The target is an isochorismatase-like domain-containing protein from Enterococcus.

Target sequence: MLVIVDMQNRILDENDENYVPTATKLIPPIKERLNHARQTGELVIYTRDIPVEYQTEEEHPKLQIISELVPLATEMILKKHYFALSPQQLLEIQALPEVEGQKTIELVGAELNLCVLANTLALQSVFPEADLFIKTKHVTGNALSQETLALLREFHVQVE

The binder is a nanobody (VHH), starting from: EVQLVESGGGLVKPGGSLRLSCAASGFTVSKYPMAWFRQAPGKEREFVSAIYTTGSTQYADSVKGRFTISRDNAKNSLYLQMNSLRAEDTAVYYCAANLTLFDTIRPELFNVWGQGTLVTVSS

Modelled complex:
Amino acid sequence: MLVIVDMQNRILDENDENYVPTATKLIPPIKERLNHARQTGELVIYTRDIPVEYQTEEEHPKLQIISELVPLATEMILKKHYFALSPQQLLEIQALPEVEGQKTIELVGAELNLCVLANTLALQSVFPEADLFIKTKHVTGNALSQETLALLREFHVQVE
Amino acid sequence: EVQLVESGGGLVKPGGSLRLSCAASGFTVSKYPMAWFRQAPGKEREFVSAIYTTGSTQYADSVKGRFTISRDNAKNSLYLQMNSLRAEDTAVYYCAANLTLFDTIRPELFNVWGQGTLVTVSS
């Protein structure tokens, strides 16, 4: 299972409060990883962060997945309103037929110290028998990157 | 109290047109993925068209260029405009909604269904 965390237009806009200056360099390696997931029939899940002030504007262009990573019709998108996916969303992932006996979960996206960290651990709690993977070329954030990678290793996440 | 009710089915000659309507109650059409499916006699139900919450659309190859999905948020309704109808379009047409937490048009995630409306294309 590939989980693409919050790769939304606003993180690429230098005028946005959610701007991540290093996010542009993630795009080629994440696109390569996504293409591989599609070629092998791997389940792909996207998260979109929807701030509470956007409740009536959830489809605002700044909150859409970036054009380089456009979801396919059959790929799965979860709209979230906080750092981690809700318990209900996690249970809906667990109920999918494709995740029966799920062996590997890989997360990519931003921000490493926030939504990536939170959802890595949330998914670990739902899939305790799965191996979790983070590749440093696929993640970025504005703060605490080395500390976050060290914490993930302490939780037995495979960091490369 | 969540319901979908289709209308607009009927008999039409090849090359003709029909407009199907689907009235939704108990939820807001624009907030969920919506779709049309159809089932011909003795066949499995098949995907026809979908509209995402973004307004983006998808069509089965067999109907692309002939059918148009749309929604009217003021009337809380979904539509299927069917043009250049062929005998192979004869089926019961179903309106469906995906009320799960996933924004996807995967058929198994559509969990609210109308009763269907019959479209017959015949000379």
């Amino acid at each position: 299972m590939l989980v693409i965390v919050d790769m939304q237009n606003r993180i690429l806009d230098e005028n946005d409060e959610n701007y991540v200056p290093t996010a542009t360099k993630l795009i080629p390696p994440i696109k390569e990883r996504l293409n591989h997931a599609r070629q092998t029939g791997e389940l792909v899940i996207y998260t979109r962060d929807i701030p509470v002030e956007y409740q009536t504007e959830e489809e605002h262009p700044k909150l859409q997945i970036i054009s380089e990573l456009v979801p396919l019709a059959t790929e799965m998108i979860l709209k979230k309103h906080y750092f981690a996916l809700s318990p209900q969303q996690l249970l809906e992932i667990q109920a999918l037929p494709e995740v029966e006996g799920q062996k590997t979960i890989e997360l990519v996206g931003a921000e490493l110290n926030l939504c990536v960290l939170a959802n890595t651990l949330a998914l670990q709690s739902v899939f305790p028998e799965a191996d979790l993977f983070i590749k440093t070329k696929h993640v970025t954030g504005n703060a605490l990157s080395q500390e976050t990678l060290a914490l993930l290793r302490e939780f037995h996440v495979q960091v490369e | 109290e969540v319901q979908l009710v289709e209308s607009g089915g009927g008999l039409v000659k090849p090359g003709g047109s029909l407009r199907l309507s689907c009235a939704a109650s108990g939820f807001t059409v624009s907030k969920y993925p919506m779709a049309w499916f159809r089932q011909a006699p003795g066949k499995e139900r098949e995907f026809v068209s979908a509209i995402y919450t973004t307004g983006s659309t998808q069509y089965a190859d067999s109907v692309k260029g002939r059918f148009t999905i749309s929604r009217d948020n003021a009337k809380n309704s979904l539509y299927l405009q069917m043009n250049s109808l062929r005998a192979e379009d004869t089926a019961v047409y179903y309106c469906a909604a995906n009320l799960t937490l996933f924004d996807t048009i995967r058929p198994e995630l559509f969990n609210v269904w109308g009763q269907g409306t019959l479209v017959t294309v015949s000379s």

The target site centers on a strand, M76 to K79, and the preceding loop, P71 to E75. Around them lie helical residues Q88, Q89, E92, I93 and E98, and loop residues L43, E59, Q64 and L96. Numbering is sequential along each chain and follows no antibody scheme. Every structure and effect on binding described here is computed, not measured. Each mutant is built from and compared with the working design, the best so far.

## Mutant 1: position 101

The predicted effect of L to K at position 101, in CDR3, is detrimental to binding. The leucine rests against target Q88, Q89 and E92, and its backbone hydrogen-bonds to E92. The mutant cannot be placed reliably, so its contacts are unknown, but leucine's packing may matter more than a charge complementary to E92.

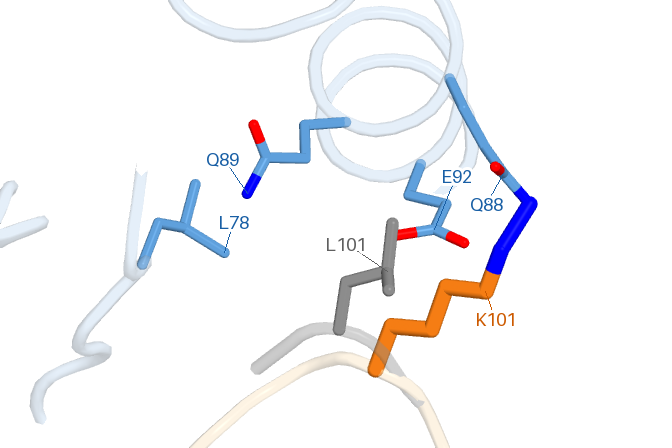
L to K at position 101, with the old side chain gray, the new one orange, and target L78, Q88, Q89 and E92 blue. The close-ups each come from a single predicted structure, whose polar contacts are dashed; the text goes by what most predictions agree on, which may be fewer bonds.

## Mutant 2: position 106

R to V at position 106, in CDR3, seems to hurt predicted binding. The arginine lies against target T74 and M76 and forms a salt bridge with E98. No dependable pose emerges, but valine has neither the reach nor the charge for that bridge.

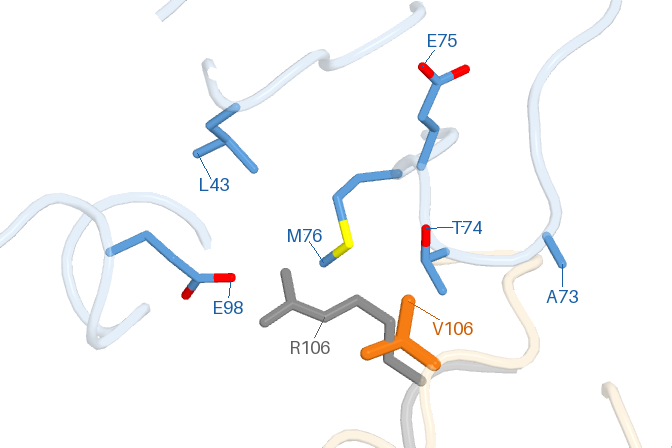
R to V at position 106, overlaid on the earlier pose near target T74, M76 and E98.

## Mutant 3: position 102

F to L at position 102, in CDR3, probably makes a worse binder, by prediction. The phenylalanine sits among target M76, L78, E92, I93 and L96, a mostly hydrophobic patch between strand and helix. Leucine's placement is uncertain, though being smaller it may fill the patch less completely.

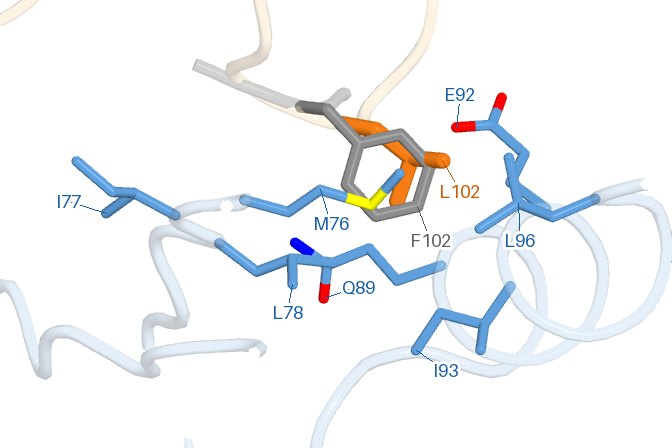
F to L at position 102, with target M76, L78, I93 and L96.

## Mutant 4: positions 104 and 106

Together, T to V at position 104 and R to Y at position 106 have a detrimental effect on computed binding. The CDR3 threonine hydrogen-bonds to the backbone of target A73 and E75 and contacts M76. Valine lacks its hydroxyl, and tyrosine lacks the charge that pairs with target E98. With the pose unresolved, either loss could be responsible.

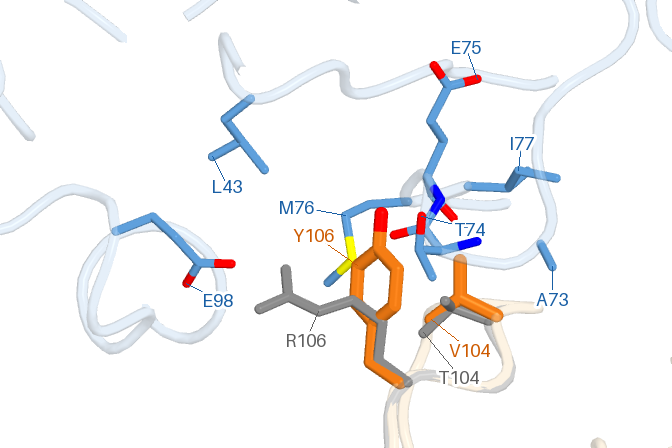
T to V at position 104 and R to Y at position 106, overlaid on the earlier pose near target A73, E75, M76 and E98.

## Mutant 5: positions 58 and 100

Q to Y at position 58 (CDR2) with T to Y at position 100 (CDR3) seems to hurt modelled binding. The original residues only graze target A73 and E92, respectively, and the mutant has no trustworthy pose. The contacts do not explain this result.

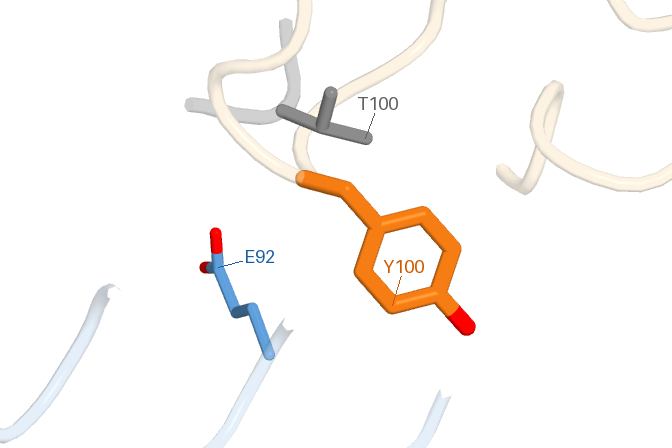
T to Y at position 100, beside target E92.

## Mutant 6: positions 101 and 102

L to S at position 101 with F to V at position 102 is expected to give a worse binder. Both changes shrink side chains that cover the target's helical surface around E92. Lost packing is a plausible cause, although the new contacts are undetermined.

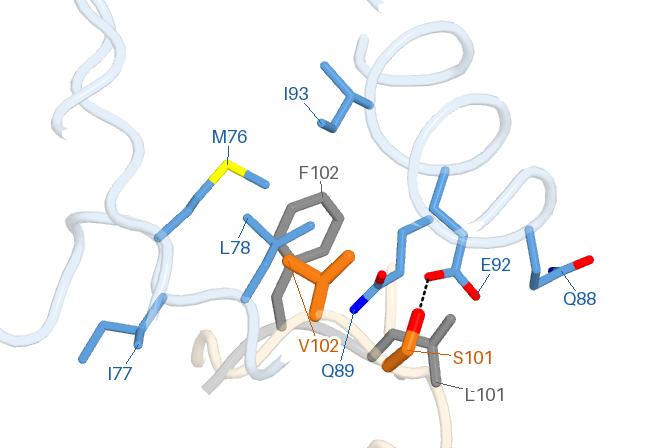
L to S at position 101 and F to V at position 102, with target L78, Q89, E92 and I93.

## Mutant 7: position 106

The computed effect of R to M at position 106 is detrimental to binding. Methionine is not confidently placed, though it could in principle lie along target T74 and M76. Like valine it is uncharged, which suggests that the salt bridge to target E98 matters.

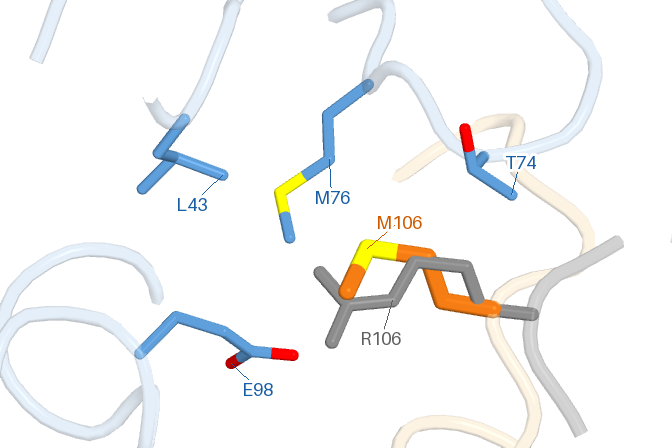
R to M at position 106, with target T74, M76 and E98.

## Mutant 8: position 101

L to Y at position 101 seems to weaken predicted binding, and leaves the pose unsettled. Since lysine also fares worse, the surface formed by target Q88, Q89 and E92 may prefer a moderately sized, nonpolar partner.

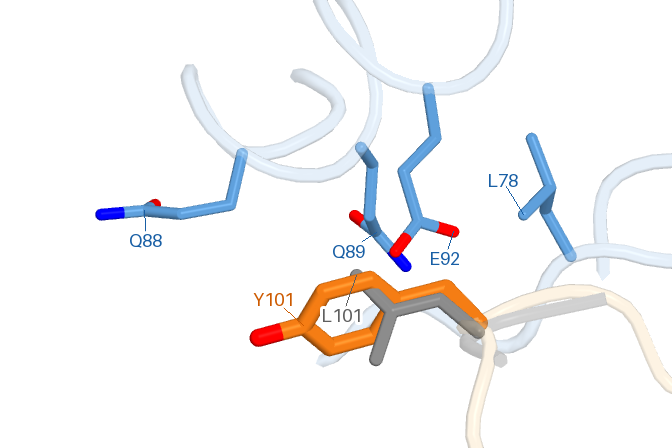
L to Y at position 101, with target Q88, Q89 and E92.

## Mutant 9: position 54

T to N at position 54, in CDR2, probably makes a better binder, by prediction. Threonine only brushes target E59 and Q64, whereas asparagine packs against E59 and hydrogen-bonds to Q64. Its amide reaches farther, a gain that apparently outweighs binder Y52 losing its packing on target A73. The change joins the working design.

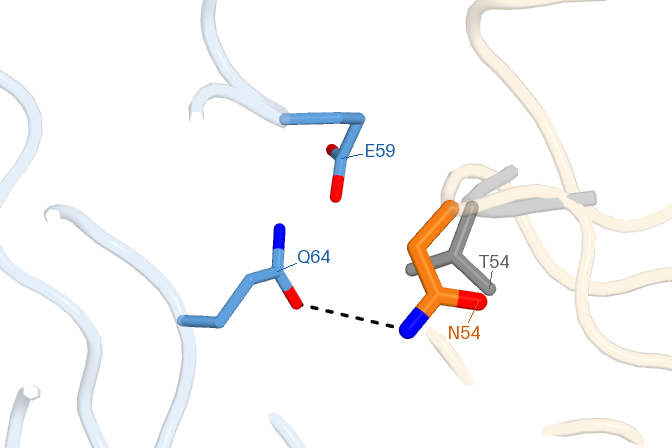
T to N at position 54, with target E59 and Q64.

## Mutant 10: positions 54 and 106

The joint effect of N to Y at position 54 and R to K at position 106 on predicted binding is strongly detrimental. Tyrosine replaces the amide that bonds to target Q64. Lysine keeps the positive charge but may engage target E98 less well than arginine's broad guanidinium. There is no reliable pose, and the two effects cannot be separated.

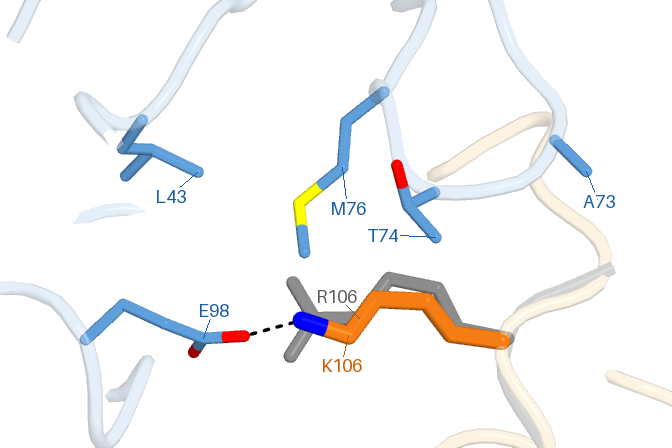
R to K at position 106, with target T74, M76 and E98.

## Mutant 11: positions 52 and 104

Y to M at position 52 (CDR2) with T to K at position 104 seems to hurt computed binding badly. The tyrosine only skims target L72 and A73, while the threonine bonds to the backbone of target A73 and E75. A long lysine may not fit that close approach, but the mutant's geometry is uncertain and methionine could also contribute.

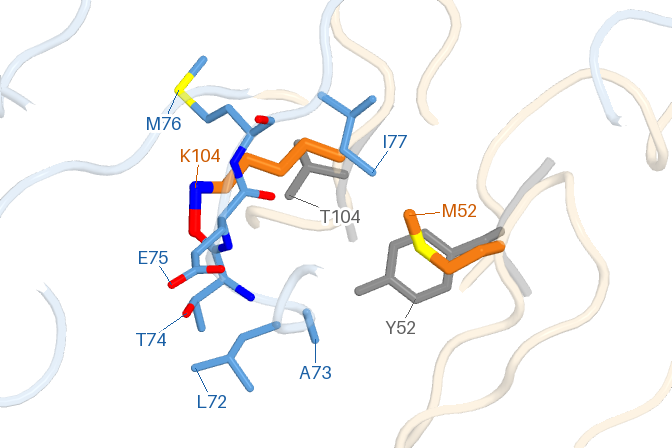
Y to M at position 52 and T to K at position 104, with target L72, A73, E75 and M76.

## Mutant 12: positions 52 and 106

Y to F at position 52 with R to W at position 106 is expected to give a much worse binder. The first removes a hydroxyl from a lightly engaged residue, and the second replaces the partner of target E98 with a bulky neutral ring. No convincing pose results. Losing the salt bridge would fit the earlier mutants, though neither change is isolated.

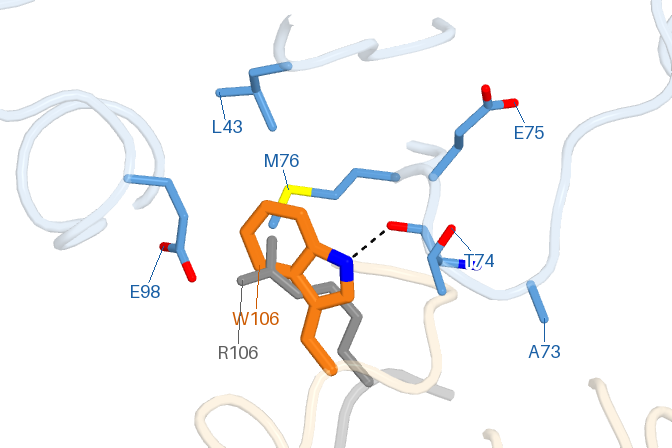
R to W at position 106, with target T74, M76 and E98.

## Mutant 13: position 102

The modelled effect of F to Y at position 102 on binding is strongly detrimental. Only a hydroxyl is added. Its location is unresolved, but among target M76, L78, I93 and L96 it could be crowded or buried without a hydrogen-bond partner.

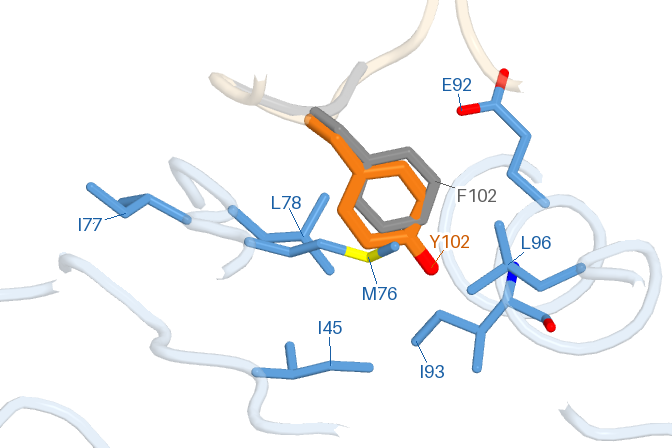
F to Y at position 102, with target M76, L78, I93 and L96.

## Mutant 14: position 102

F to K at position 102 seems to hurt predicted binding severely. Lysine might be imagined pairing with target E92, but no credible pose supports this. More likely, a flexible charged chain is a poor substitute for a ring on this hydrophobic patch.

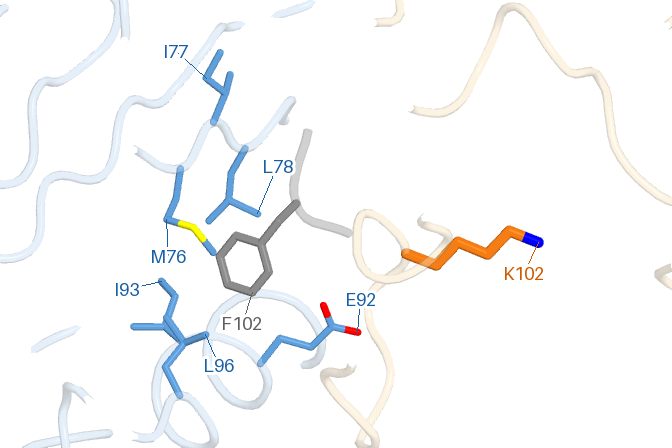
F to K at position 102, overlaid on the earlier pose near target M76, L78, E92 and I93.

## Mutant 15: position 52

Y to R at position 52 probably makes a better binder, as computed. Arginine packs against target A73, which tyrosine hardly reaches in the working design. Binder T104 also gains a hydrogen bond to the backbone of target T74, and binder E108 no longer sits near the like-charged target E98. The benefit may therefore come partly from a better-seated CDR3. The change is carried forward.

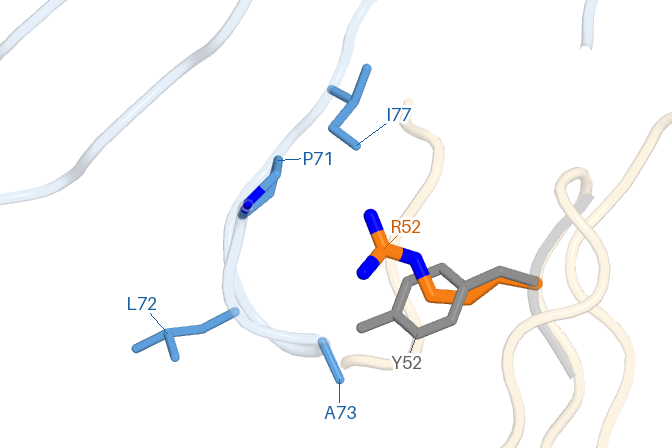
Y to R at position 52, with target P71, L72, A73 and I77.

## Mutant 16: positions 102 and 103

Combined, F to L at position 102 and D to K at position 103 are strongly detrimental to predicted binding. The CDR3 aspartate contacts target I77 and pairs with it backbone to backbone, but lies near the like-charged target E59. Reversing the charge looks attractive, yet the mutant cannot be positioned with confidence. Because the leucine change is unfavorable alone, lysine's own effect remains unknown.

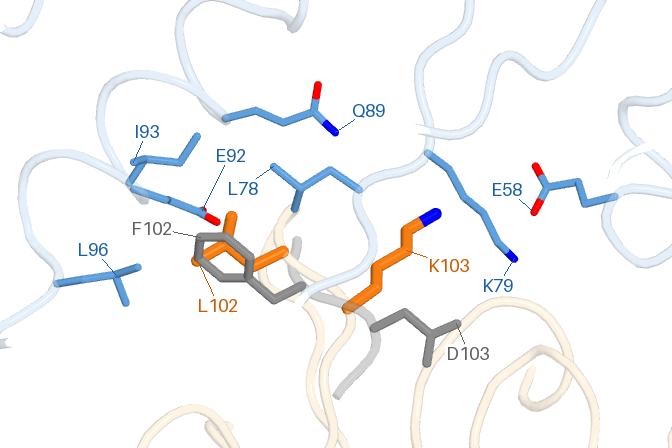
F to L at position 102 and D to K at position 103, with target E58, L78, K79 and I93.

## Mutant 17: positions 53 and 105

T to V at position 53 (CDR2) with I to L at position 105 (CDR3) seems to help predicted binding. Valine still packs against target E59 but gives up threonine's hydrogen bond to it. Leucine keeps isoleucine's packing and backbone bond with target A73. Binder R52 trades packing on A73 for a hydrogen bond to its backbone, while binder L101 and T104 lose their bonds to target E92 and T74, respectively. These contacts do not clearly explain the gain, and neither change can be credited alone. Both are kept.

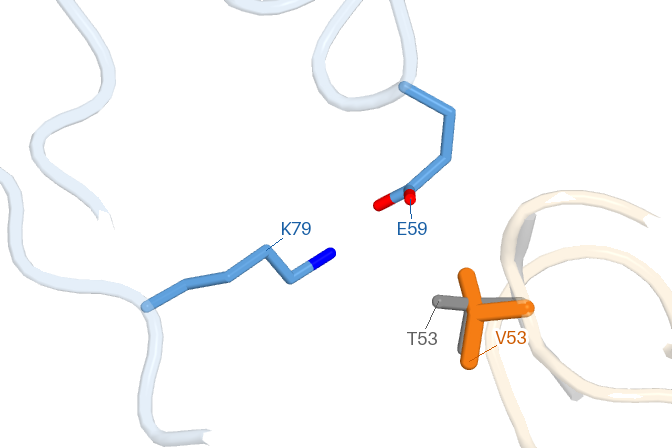
T to V at position 53, with target E59 and K79.

## What the target wants

The best design overall carries R52, V53, N54 and L105, and is predicted to bind far better than the start, with a confidently modelled interface.

Its sequence: EVQLVESGGGLVKPGGSLRLSCAASGFTVSKYPMAWFRQAPGKEREFVSAIRVNGSTQYADSVKGRFTISRDNAKNSLYLQMNSLRAEDTAVYYCAANLTLFDTLRPELFNVWGQGTLVTVSS

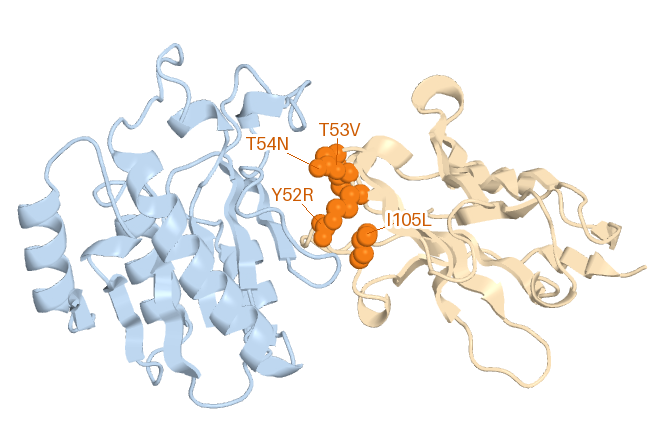
The whole final complex, with the target pale blue, the binder pale orange, and side chains that differ from the start as orange spheres.

The predictions favor an interface carried by binder CDR3. They call for leucine at 101 against the target helix, phenylalanine at 102 on the hydrophobic patch, threonine at 104 bonding to the target backbone, and arginine at 106 bridging to target E98. The backbones of binder D103 and L105 hold the loop to target I77 and A73.

In binder CDR2, they favor arginine at 52, which in the final model bonds to the backbone of target L72 and A73, and an amide at 54 for target Q64. Valine at 53 is supported only together with leucine at 105.

They argue against lysine or tyrosine at binder position 101, a smaller, hydroxylated or charged side chain at 102, and a neutral one at 106. Replacing binder T104, or putting lysine at 106, also looks unfavorable, though only paired changes support that caution.